The starting design is an antibody Fv, a heavy and a light variable domain, modelled against a DUF7352 domain-containing protein from Desulfogranum. Every structure and binding outcome here is computed, and none is measured.

Target sequence: MKTIRKYHLQPNKHQTIKLPTGSRILGVDAKGEDTPVLWALVDPEKDTELKSLALYATGTELPDDPGHYLGSFQLFDGTLEFHAFEEQTLSTQE

Starting design: VH: QVHLVQSGSELKKPGASVKVSCKASGYNITVWTYKWVRQAPGQGLEWMGWIFIFDGEIAYAQGFTGRFVFSLDTSVDTAFLEISSLKTEDTGIYYCATYAIPNDDYLYDDDDGSYVWGRGTLVTVSS VL: QSVLTQPPSASGTPGQSVNISCSGSSSNIGSGYTYWYQQLPGTAPKLLIYRNDKRPSGVPDRFSGSKSDTSASLAISGLRSEDEADYYCATFDKTLIQYLFGGGTKLTVL

Structure prediction before any mutation:
């Protein structure tokens, strides 16, 4: 049975999160007192795997291939704006 | 429980420097910023600015862009405020503050972080 | 001179209700969120209200916030002697690009 879960993002440009296998990332947002989160459609019964994410501030330089866009969020009443990507893990680290 | 533990009171002479520390303590937490607030004796609260953990970006409020320096040591979850060339009007209590989030595998709806203020560091500058 | 204007003092008797006003502008209260802090004598400020009208866990519901146009208000019902404190409104100003505190209101009970 699938459900939607909320995960907090870390204050790091590159990071990993642990999601059930086969999860679909739905998007990103900021909740509460500037608390960036990620929404995912998950099957709680599945084992977890690591997903790689990257955060970039608006106006900064990105790599040529930053990965799959997940959306944006704002912090401090719009003073800072960030964009989140699921990094391409085309390598066979799995 | 999350706490911000600030360094102890400081008594300084004009022209000296002081470095106030603010250590976040608590099991498995995430913070994104440290904010600094000054309160002179008998006066109201003043925002001094904040430091953003993501990339060390700093925003100083107007009037705090000179002798005041924010910094981080993320290896020990500590933020610092350094005041150089101290003046008697720098006397006051200096607070740090943050919003601390527990590092759970996932968050329920309306997950609650903690609004945390340090107890303050009294800096007294007198001849 | 504070950009956010609060009355310097307010008073009430136990059980009464009081309102503390905070007047700003379209670049601060009118365009963003207002926060309220309580500071008991000799202690650090404590957040009472965030994002105009929300209470953090542990703040009693007799404290409430509201916002209309460029003004905000903190309402305290069922006043108690322990409510005697300084109260500050706070917001972000998009023109000055900085956070602001109001000048503070000293609440006296009784």
């Amino acid at each position: 049975m699938k459900t939607i879960r909320k995960y907090h993002l870390q204050p790091n440009k590159h990071q990993t999160i642990k999601l059930p296998t086969g999860s679909r990332i739905l998007g990103v947002d900021a909740k509460g007192e500037d608390t960036p989160v990620l929404w995912a459609l998950v099957d709680p019964e599945k084992d977890t795997e690591l997903k790689s994410l990257a955060l970039y501030a608006t106006g900064t330089e990105l790599p040529d291939d930053p990965g799959h866009y997940l959306g944006s969020f704002q912090l401090f009443d719009g003073t800072l704006e960030f964009h989140a990507f699921e990094e391409q893990t085309l390598s066979t680290q799995e | 429980q999350v706490h911000l533990v600030q360094s102890g009171s400081e008594l300084k002479k004009p022209g000296a420097s002081v470095k106030v520390s603010c250590k976040a303590s608590g099991y498995n937490i995430t913070v994104w910023t440290y904010k600094w607030v000054r309160q002179a004796p008998g006066q109201g609260l003043e925002w001094m600015g904040w430091i953003f953990i993501f990339d060390g970006e700093i925003a100083y409020a107007q009037g705090f862009t000179g002798r005041f320096v924010f910094s981080l040591d993320t290896s020990v979850d500590t933020a610092f405020l350094e005041i150089s060339s101290l003046k008697t009007e720098d006397t006051g209590i200096y607070y740090c503050a943050t919003y601390a989030i527990p590092n759970d595998d996932y968050l329920y709806d309306d997950d609650d972080g903690s609004y945390v203020w340090g107890r303050g560091t009294l800096v007294t500058v007198s001849s | 001179q504070s950009v956010l204007t609060q009355p310097p003092s307010a008073s009430g008797t136990p059980g009464q209700s009081v309102n503390i006003s905070c007047s700003g502008s379209s670049s601060n209260i009118g365009s963003g969120y207002t926060y309220w802090y309580q500071q008991l004598p000799g202690t650090a400020p404590k957040l009472l209200i965030y994002r105009n009208d929300k209470r953090p866990s542990g703040v009693p519901d007799r404290f409430s916030g509201s916002k209309s146009d460029t003004s905000a208000s903190l309402a305290i019902s069922g006043l108690r002697s322990e409510d005697e404190a300084d109260y500050y409104c706070a917001t972000f100003d998009k023109t000055l690009i900085q956070y602001l505190f109001g000048g503070g209101t000293k609440l006296t009970v009784l």

Residues are numbered sequentially along each chain, not by an antibody scheme. The heavy chain supplies most of the interface. Its W32 in CDR-H1 and F54 in CDR-H2 meet the target loop around P11, while heavy W50 and F52 lie against target F76. CDR-H3 runs along the target strand from R5 to H8, and the light chain reaches target E33, F76, D77 and T79. Each step makes one or more replacements in the template, the best design so far, and is judged against it.

Step 1. Heavy F54 rests against target P11, N12 and K13 in a loop, and L55 and F82 in strands. Assume heavy F54Q is introduced. Is binding predicted to drop?

Prediction: Yes, it drops, and the template keeps F54. The variant has no reliable pose from which to read contacts. A flexible, polar amide is probably a poor substitute for a ring among proline, leucine and phenylalanine side chains.

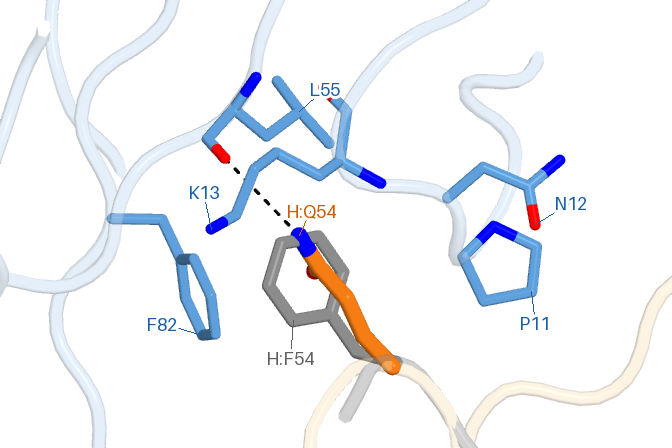
Heavy F54Q beside target P11, N12, K13, L55 and F82, with the old side chain gray, the new one orange and target residues blue. Here and below, any dashes link polar atoms that lie close in one sampled model; the discussion ignores those that don't recur across predictions.

Step 2. Heavy W32 lies against target L9, Q10, P11 and P36. After heavy W32S, does the antibody bind more or less avidly?

Prediction: Far less avidly, it seems, so W32 stays. The model cannot place this variant with confidence. Serine offers very little of tryptophan's broad surface and presumably leaves the target's leucine and prolines uncovered.

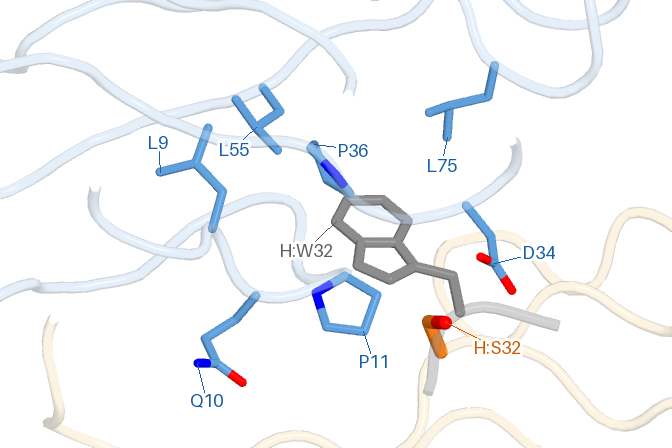
Heavy W32S with target L9, Q10, P11, P36 and nearby residues.

Step 3. Heavy F54 still spans the target's P11 loop, L55 and F82. If the antibody carried heavy F54N, would its binding get stronger?

Prediction: No, it would weaken, and the replacement is dropped. The pose is again uncertain. Asparagine is a shorter relative of glutamine, and their similar results suggest that this largely nonpolar patch is a poor home for an amide.

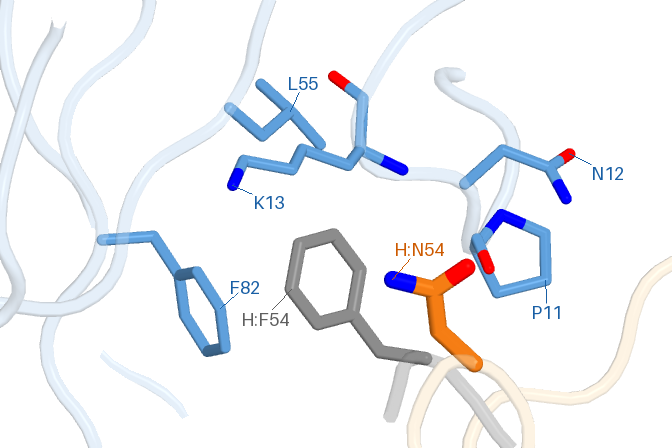
Heavy F54N, laid onto the template's pose, with target P11, N12, K13, L55 and F82.

Step 4. What would you expect from heavy F54W, which offers a larger ring to the same target residues, P11 to K13, L55 and F82?

Prediction: Expect roughly unchanged binding, so the template stays as it is. Tryptophan touches the same partners. Elsewhere, heavy T30 settles against target H8 and Q10, heavy D55 forms a main-chain hydrogen bond with target P11, and heavy N103 loses its hydrogen bond to target H8. The site appears to accept extra bulk without rewarding it.

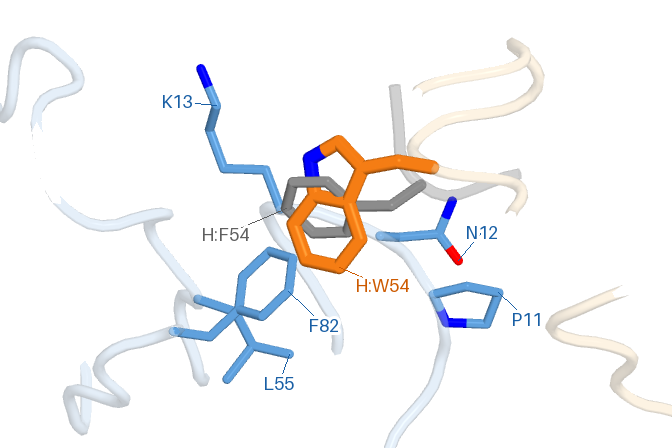
Heavy F54W with target P11, N12, K13, L55 and F82.

Step 5. Heavy W32R puts a long, positively charged side chain where tryptophan meets target L9, Q10, P11 and P36. How does this affect recognition of the target?

Prediction: Recognition suffers badly, and W32 is retained. No dependable pose emerges. Size alone seems insufficient: arginine is large, but burying its charge against leucine and proline is likely to be costly.

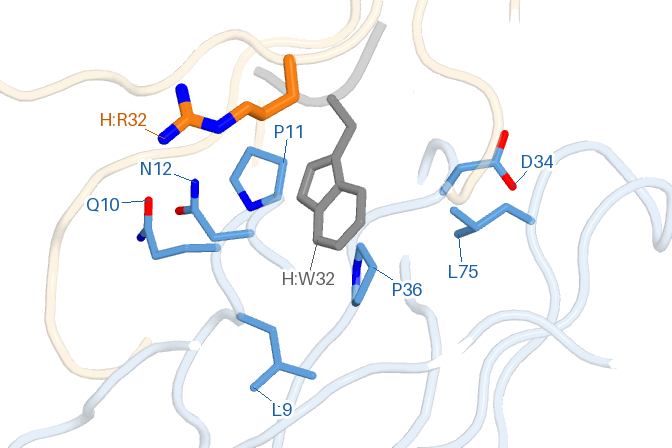
Heavy W32R, laid onto the template's pose, with target residues including L9, P11, D34 and P36.

Step 6. Assume heavy W32L is introduced, presenting a smaller hydrocarbon to the tryptophan's partners, target L9 to P11 and P36. Is binding predicted to drop?

Prediction: Yes, though less steeply than with serine or arginine, and the template is unchanged. The new contacts cannot be trusted. Taken together, the replacements suggest that nonpolar character helps here, but that leucine cannot match the broad, flat indole ring.

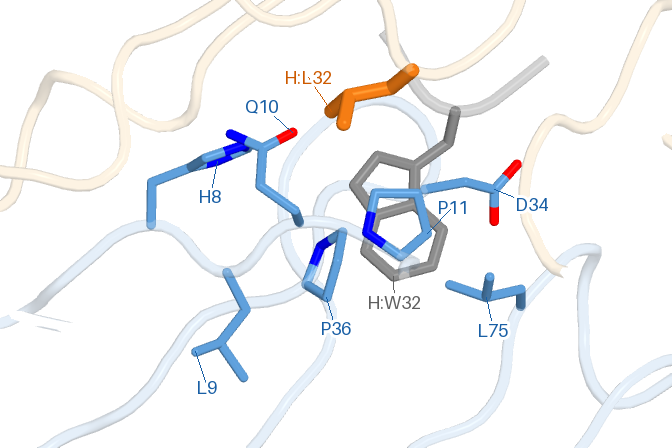
Heavy W32L with target H8, L9, Q10, P11, D34, P36 and L75.

Step 7. Heavy F54V puts a short, branched side chain in place of the ring that touches target P11 to K13, L55 and F82. Does the antibody then bind more or less avidly?

Prediction: Much less avidly, it seems, so F54 stays. Valine is nonpolar yet fares worse than either amide. Its short reach and branching next to the backbone may be responsible, although there is no reliable pose to check this against.

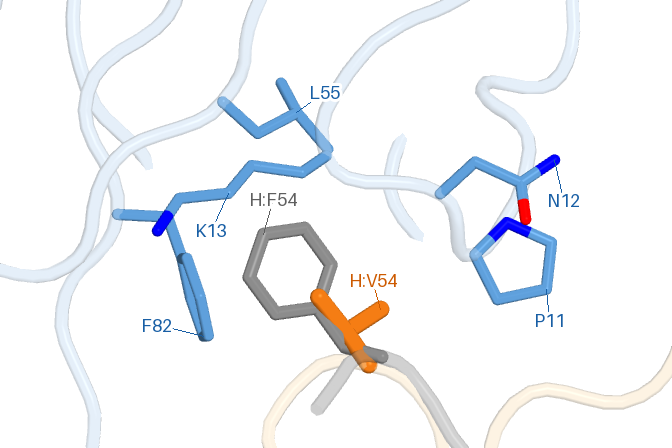
Heavy F54V with target P11, N12, K13, L55 and F82.

Step 8. Heavy I101 in CDR-H3 leans on target T35. If the antibody carried heavy I101V, would its binding get stronger?

Prediction: Yes, it would, and this variant becomes the template. V101 lies against target H8. Heavy D55 gains hydrogen bonds to the backbone of target P11 and K13, and heavy Y60 meets target T79. Meanwhile heavy I53 leaves target P11, light Y99 leaves target F76, and heavy N103 loses its hydrogen bond to target H8. Removing one carbon may let the whole interface settle differently, but no single contact explains the gain.

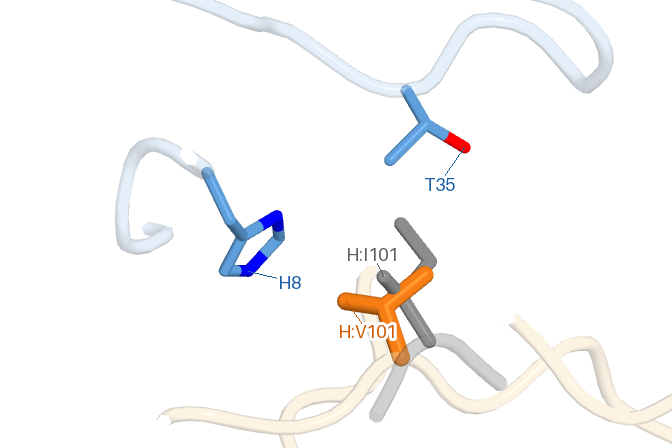
Heavy I101V with target H8 and T35.

Step 9. Heavy L107 in CDR-H3 touches target K6 and H8, and its backbone hydrogen-bonds to that of K6. What would you expect from heavy L107V?

Prediction: Expect about the same binding, so the template keeps L107. Valine preserves these contacts and adds target Y7. Heavy I53 returns to target P11, while the new contacts of heavy D55 and Y60 disappear. The hold on this strand probably depends on the backbone bond, which either residue can supply.

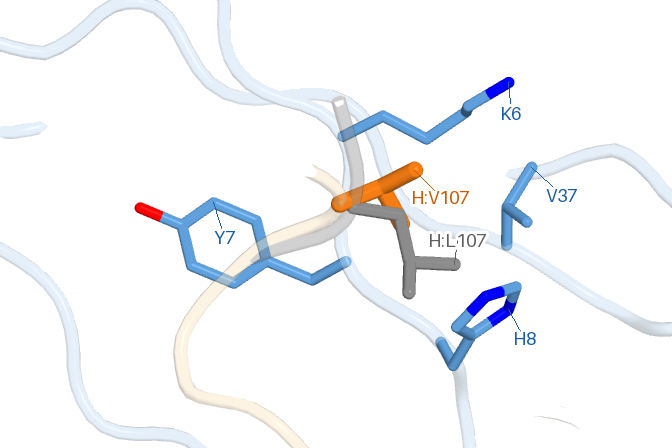
Heavy L107V with target K6, Y7, H8 and V37.

Step 10. Heavy Y99 in CDR-H3 sits against target E33. What does heavy Y99F, which removes only the hydroxyl group, do to recognition?

Prediction: Recognition suffers, and the tyrosine stays. Phenylalanine still meets target E33 and also reaches T35. Heavy I53, light F92 and light Y99 gain contacts with target P11, D77 and F76 respectively, while heavy D55 and Y60 lose the same contacts as in step 9. These shifts do not readily explain the decline. The hydroxyl may simply suit the polar surroundings of this acidic loop.

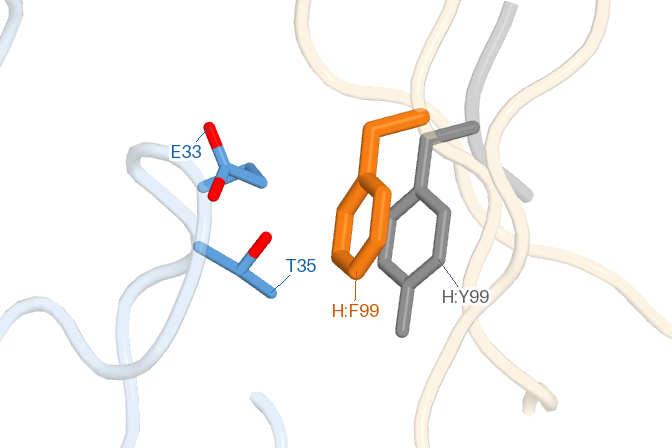
Heavy Y99F with target E33 and T35.

Step 11. Heavy D109 in CDR-H3 only grazes target K6, whereas light Y35 in CDR-L1 rests on target E33 and hydrogen-bonds to it. Assume heavy D109L and light Y35F are introduced together. Is binding predicted to drop?

Prediction: Yes, sharply, and neither is kept. Heavy L109 hydrogen-bonds through its backbone to target K6, but light F35 has no lasting contact with the target. Heavy D112 gains a salt bridge to target K6, heavy T33 and I53 gain packing, and heavy D55 and Y60 again lose contacts. Losing the hydroxyl's bond to E33 is a plausible cause, as is removing a negative charge near K6. The paired replacements cannot be told apart.

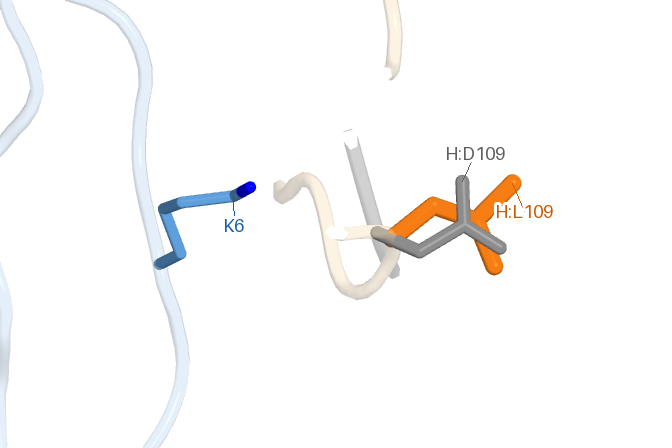
Heavy D109L with target K6.

Step 12. Heavy T30 in CDR-H1 hydrogen-bonds to target Q10 and touches P11. After heavy T30I, does the antibody bind more or less avidly?

Prediction: More avidly, it seems, and I30 joins V101 in the template. Isoleucine gives up the hydrogen bond and lies against target H8 and Q10. A bond for which water can compete may be worth less here than nonpolar contact with the histidine ring and the glutamine's carbon chain.

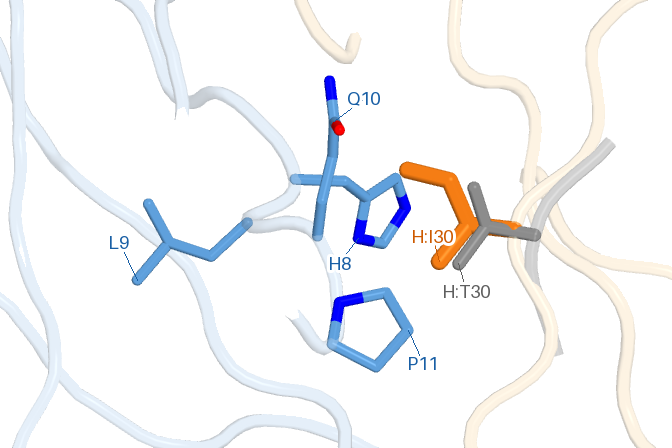
Heavy T30I with target H8, L9, Q10 and P11.

Step 13. Heavy D55 in CDR-H2 hydrogen-bonds to the backbone of target P11 and K13 and also rests on K13. If the antibody carried heavy D55Y, would its binding get stronger?

Prediction: No, it would weaken instead, so D55 stays. Tyrosine trades those contacts for target A57 and F82. Heavy T33, I53 and E57 gain contacts, but heavy Y60 comes away from target T79 and L80. The lost hydrogen bonds are unlikely to be the whole reason, since they vanish in step 9 at no evident cost. A small acidic residue may suit the neighborhood of K13 better than a bulky ring.

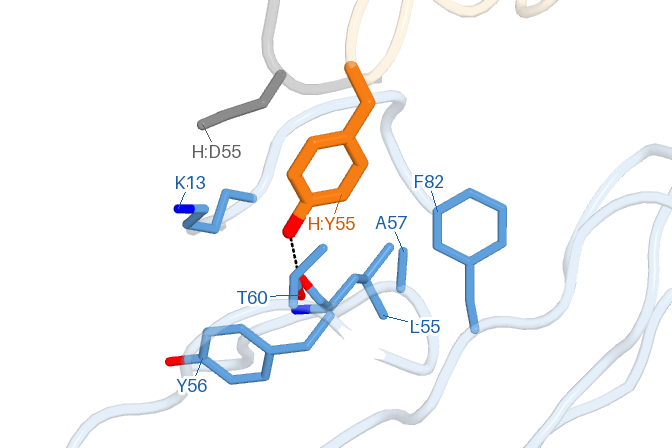
Heavy D55Y, with the template laid onto the variant's pose, beside target K13, L55, Y56, A57, T60 and F82.

Step 14. Heavy F52 in CDR-H2 sits on target L75, F76, L80 and F82. Heavy L107 now touches target K6, Y7 and H8 and retains its backbone bond to K6. What would you expect from heavy F52L and L107V together?

Prediction: Expect stronger binding, and both enter the template. L52 touches only target L75 and F82, and V107 keeps all of the leucine's contacts. Heavy W32 extends its reach to target T35, L55 and L75, while heavy D55 lets go of target P11 and K13. A smaller residue at 52 may allow the tryptophan to sit deeper. L107V alone is neutral on an earlier template, which hints at F52L, but the gain can be assigned only to the pair.

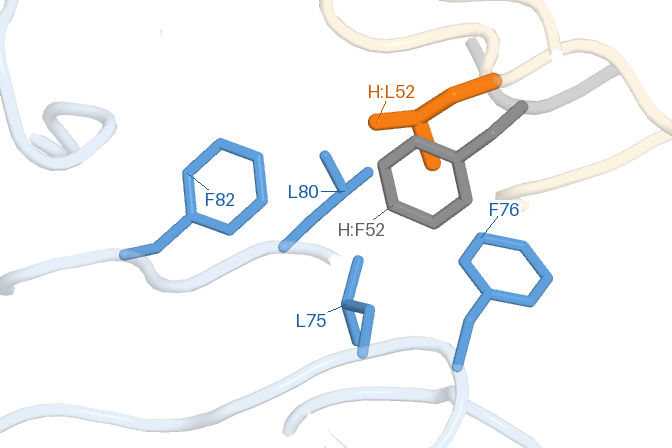
Heavy F52L with target L75, F76, L80 and F82.

Step 15. Heavy F54 still covers target P11 to K13, L55 and F82. Light Y99 in CDR-L3 hydrogen-bonds to target D34 and touches F76. How do heavy F54L and light Y99F together affect recognition?

Prediction: Recognition looks essentially the same, and neither is adopted. L54 keeps the ring's partners except target L55, and light F99 makes no consistent target contact. Heavy W32 also loses target L55, and heavy D112 no longer rests on target H8. Unless the two replacements offset each other, the light Y99 hydroxyl seems dispensable, and heavy position 54 seems to need nonpolar reach more than an aromatic ring.

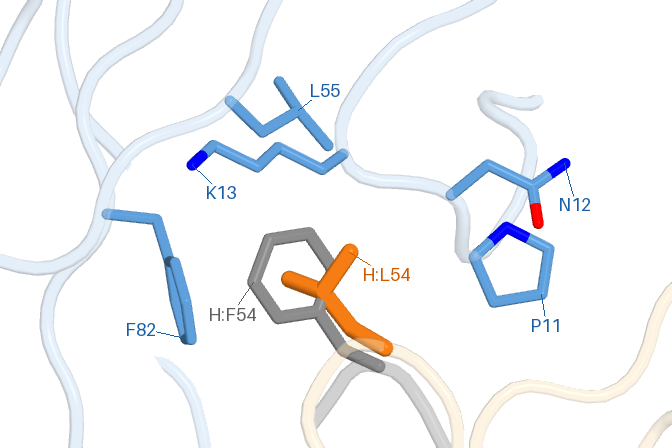
Heavy F54L with target P11, N12, K13, L55 and F82.

The best design overall is the template from step 14, carrying heavy T30I, F52L, I101V and L107V with an unchanged light chain. It is predicted to bind far better than the starting design, and its interface is modelled with confidence.

Final design: VH: QVHLVQSGSELKKPGASVKVSCKASGYNIIVWTYKWVRQAPGQGLEWMGWILIFDGEIAYAQGFTGRFVFSLDTSVDTAFLEISSLKTEDTGIYYCATYAVPNDDYVYDDDDGSYVWGRGTLVTVSS VL: QSVLTQPPSASGTPGQSVNISCSGSSSNIGSGYTYWYQQLPGTAPKLLIYRNDKRPSGVPDRFSGSKSDTSASLAISGLRSEDEADYYCATFDKTLIQYLFGGGTKLTVL

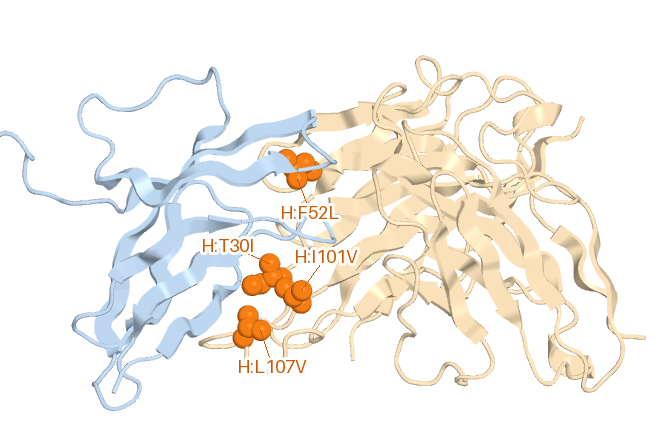
The whole final complex, with the target pale blue, the antibody pale orange and the side chains that differ from the start as orange spheres.

Against this target, the predictions favor an interface built on heavy positions 32 and 54, which cover the target's P11 loop and the nonpolar strand residues beside it. Position 32 does best with tryptophan, and none of the alternatives tried matches it. Position 54 favors a nonpolar side chain with enough reach: phenylalanine, tryptophan or, in the one pairing tried, leucine.

Around these anchors, the predictions favor aliphatic residues: isoleucine at heavy 30 against target Q10, valine at heavy 101 against target H8 and T35, and leucine at heavy 52 against target L75 and F82, together with valine at heavy 107. That last position pairs its backbone with target K6 and accepts leucine or valine. Beside target E33, tyrosine is favored at heavy 99 and, less certainly, at light 35.

The choices to avoid, as modelled, are smaller or charged residues at heavy 32, amides or valine at heavy 54, tyrosine in place of the aspartate at heavy 55, phenylalanine at heavy 99, and heavy D109L combined with light Y35F.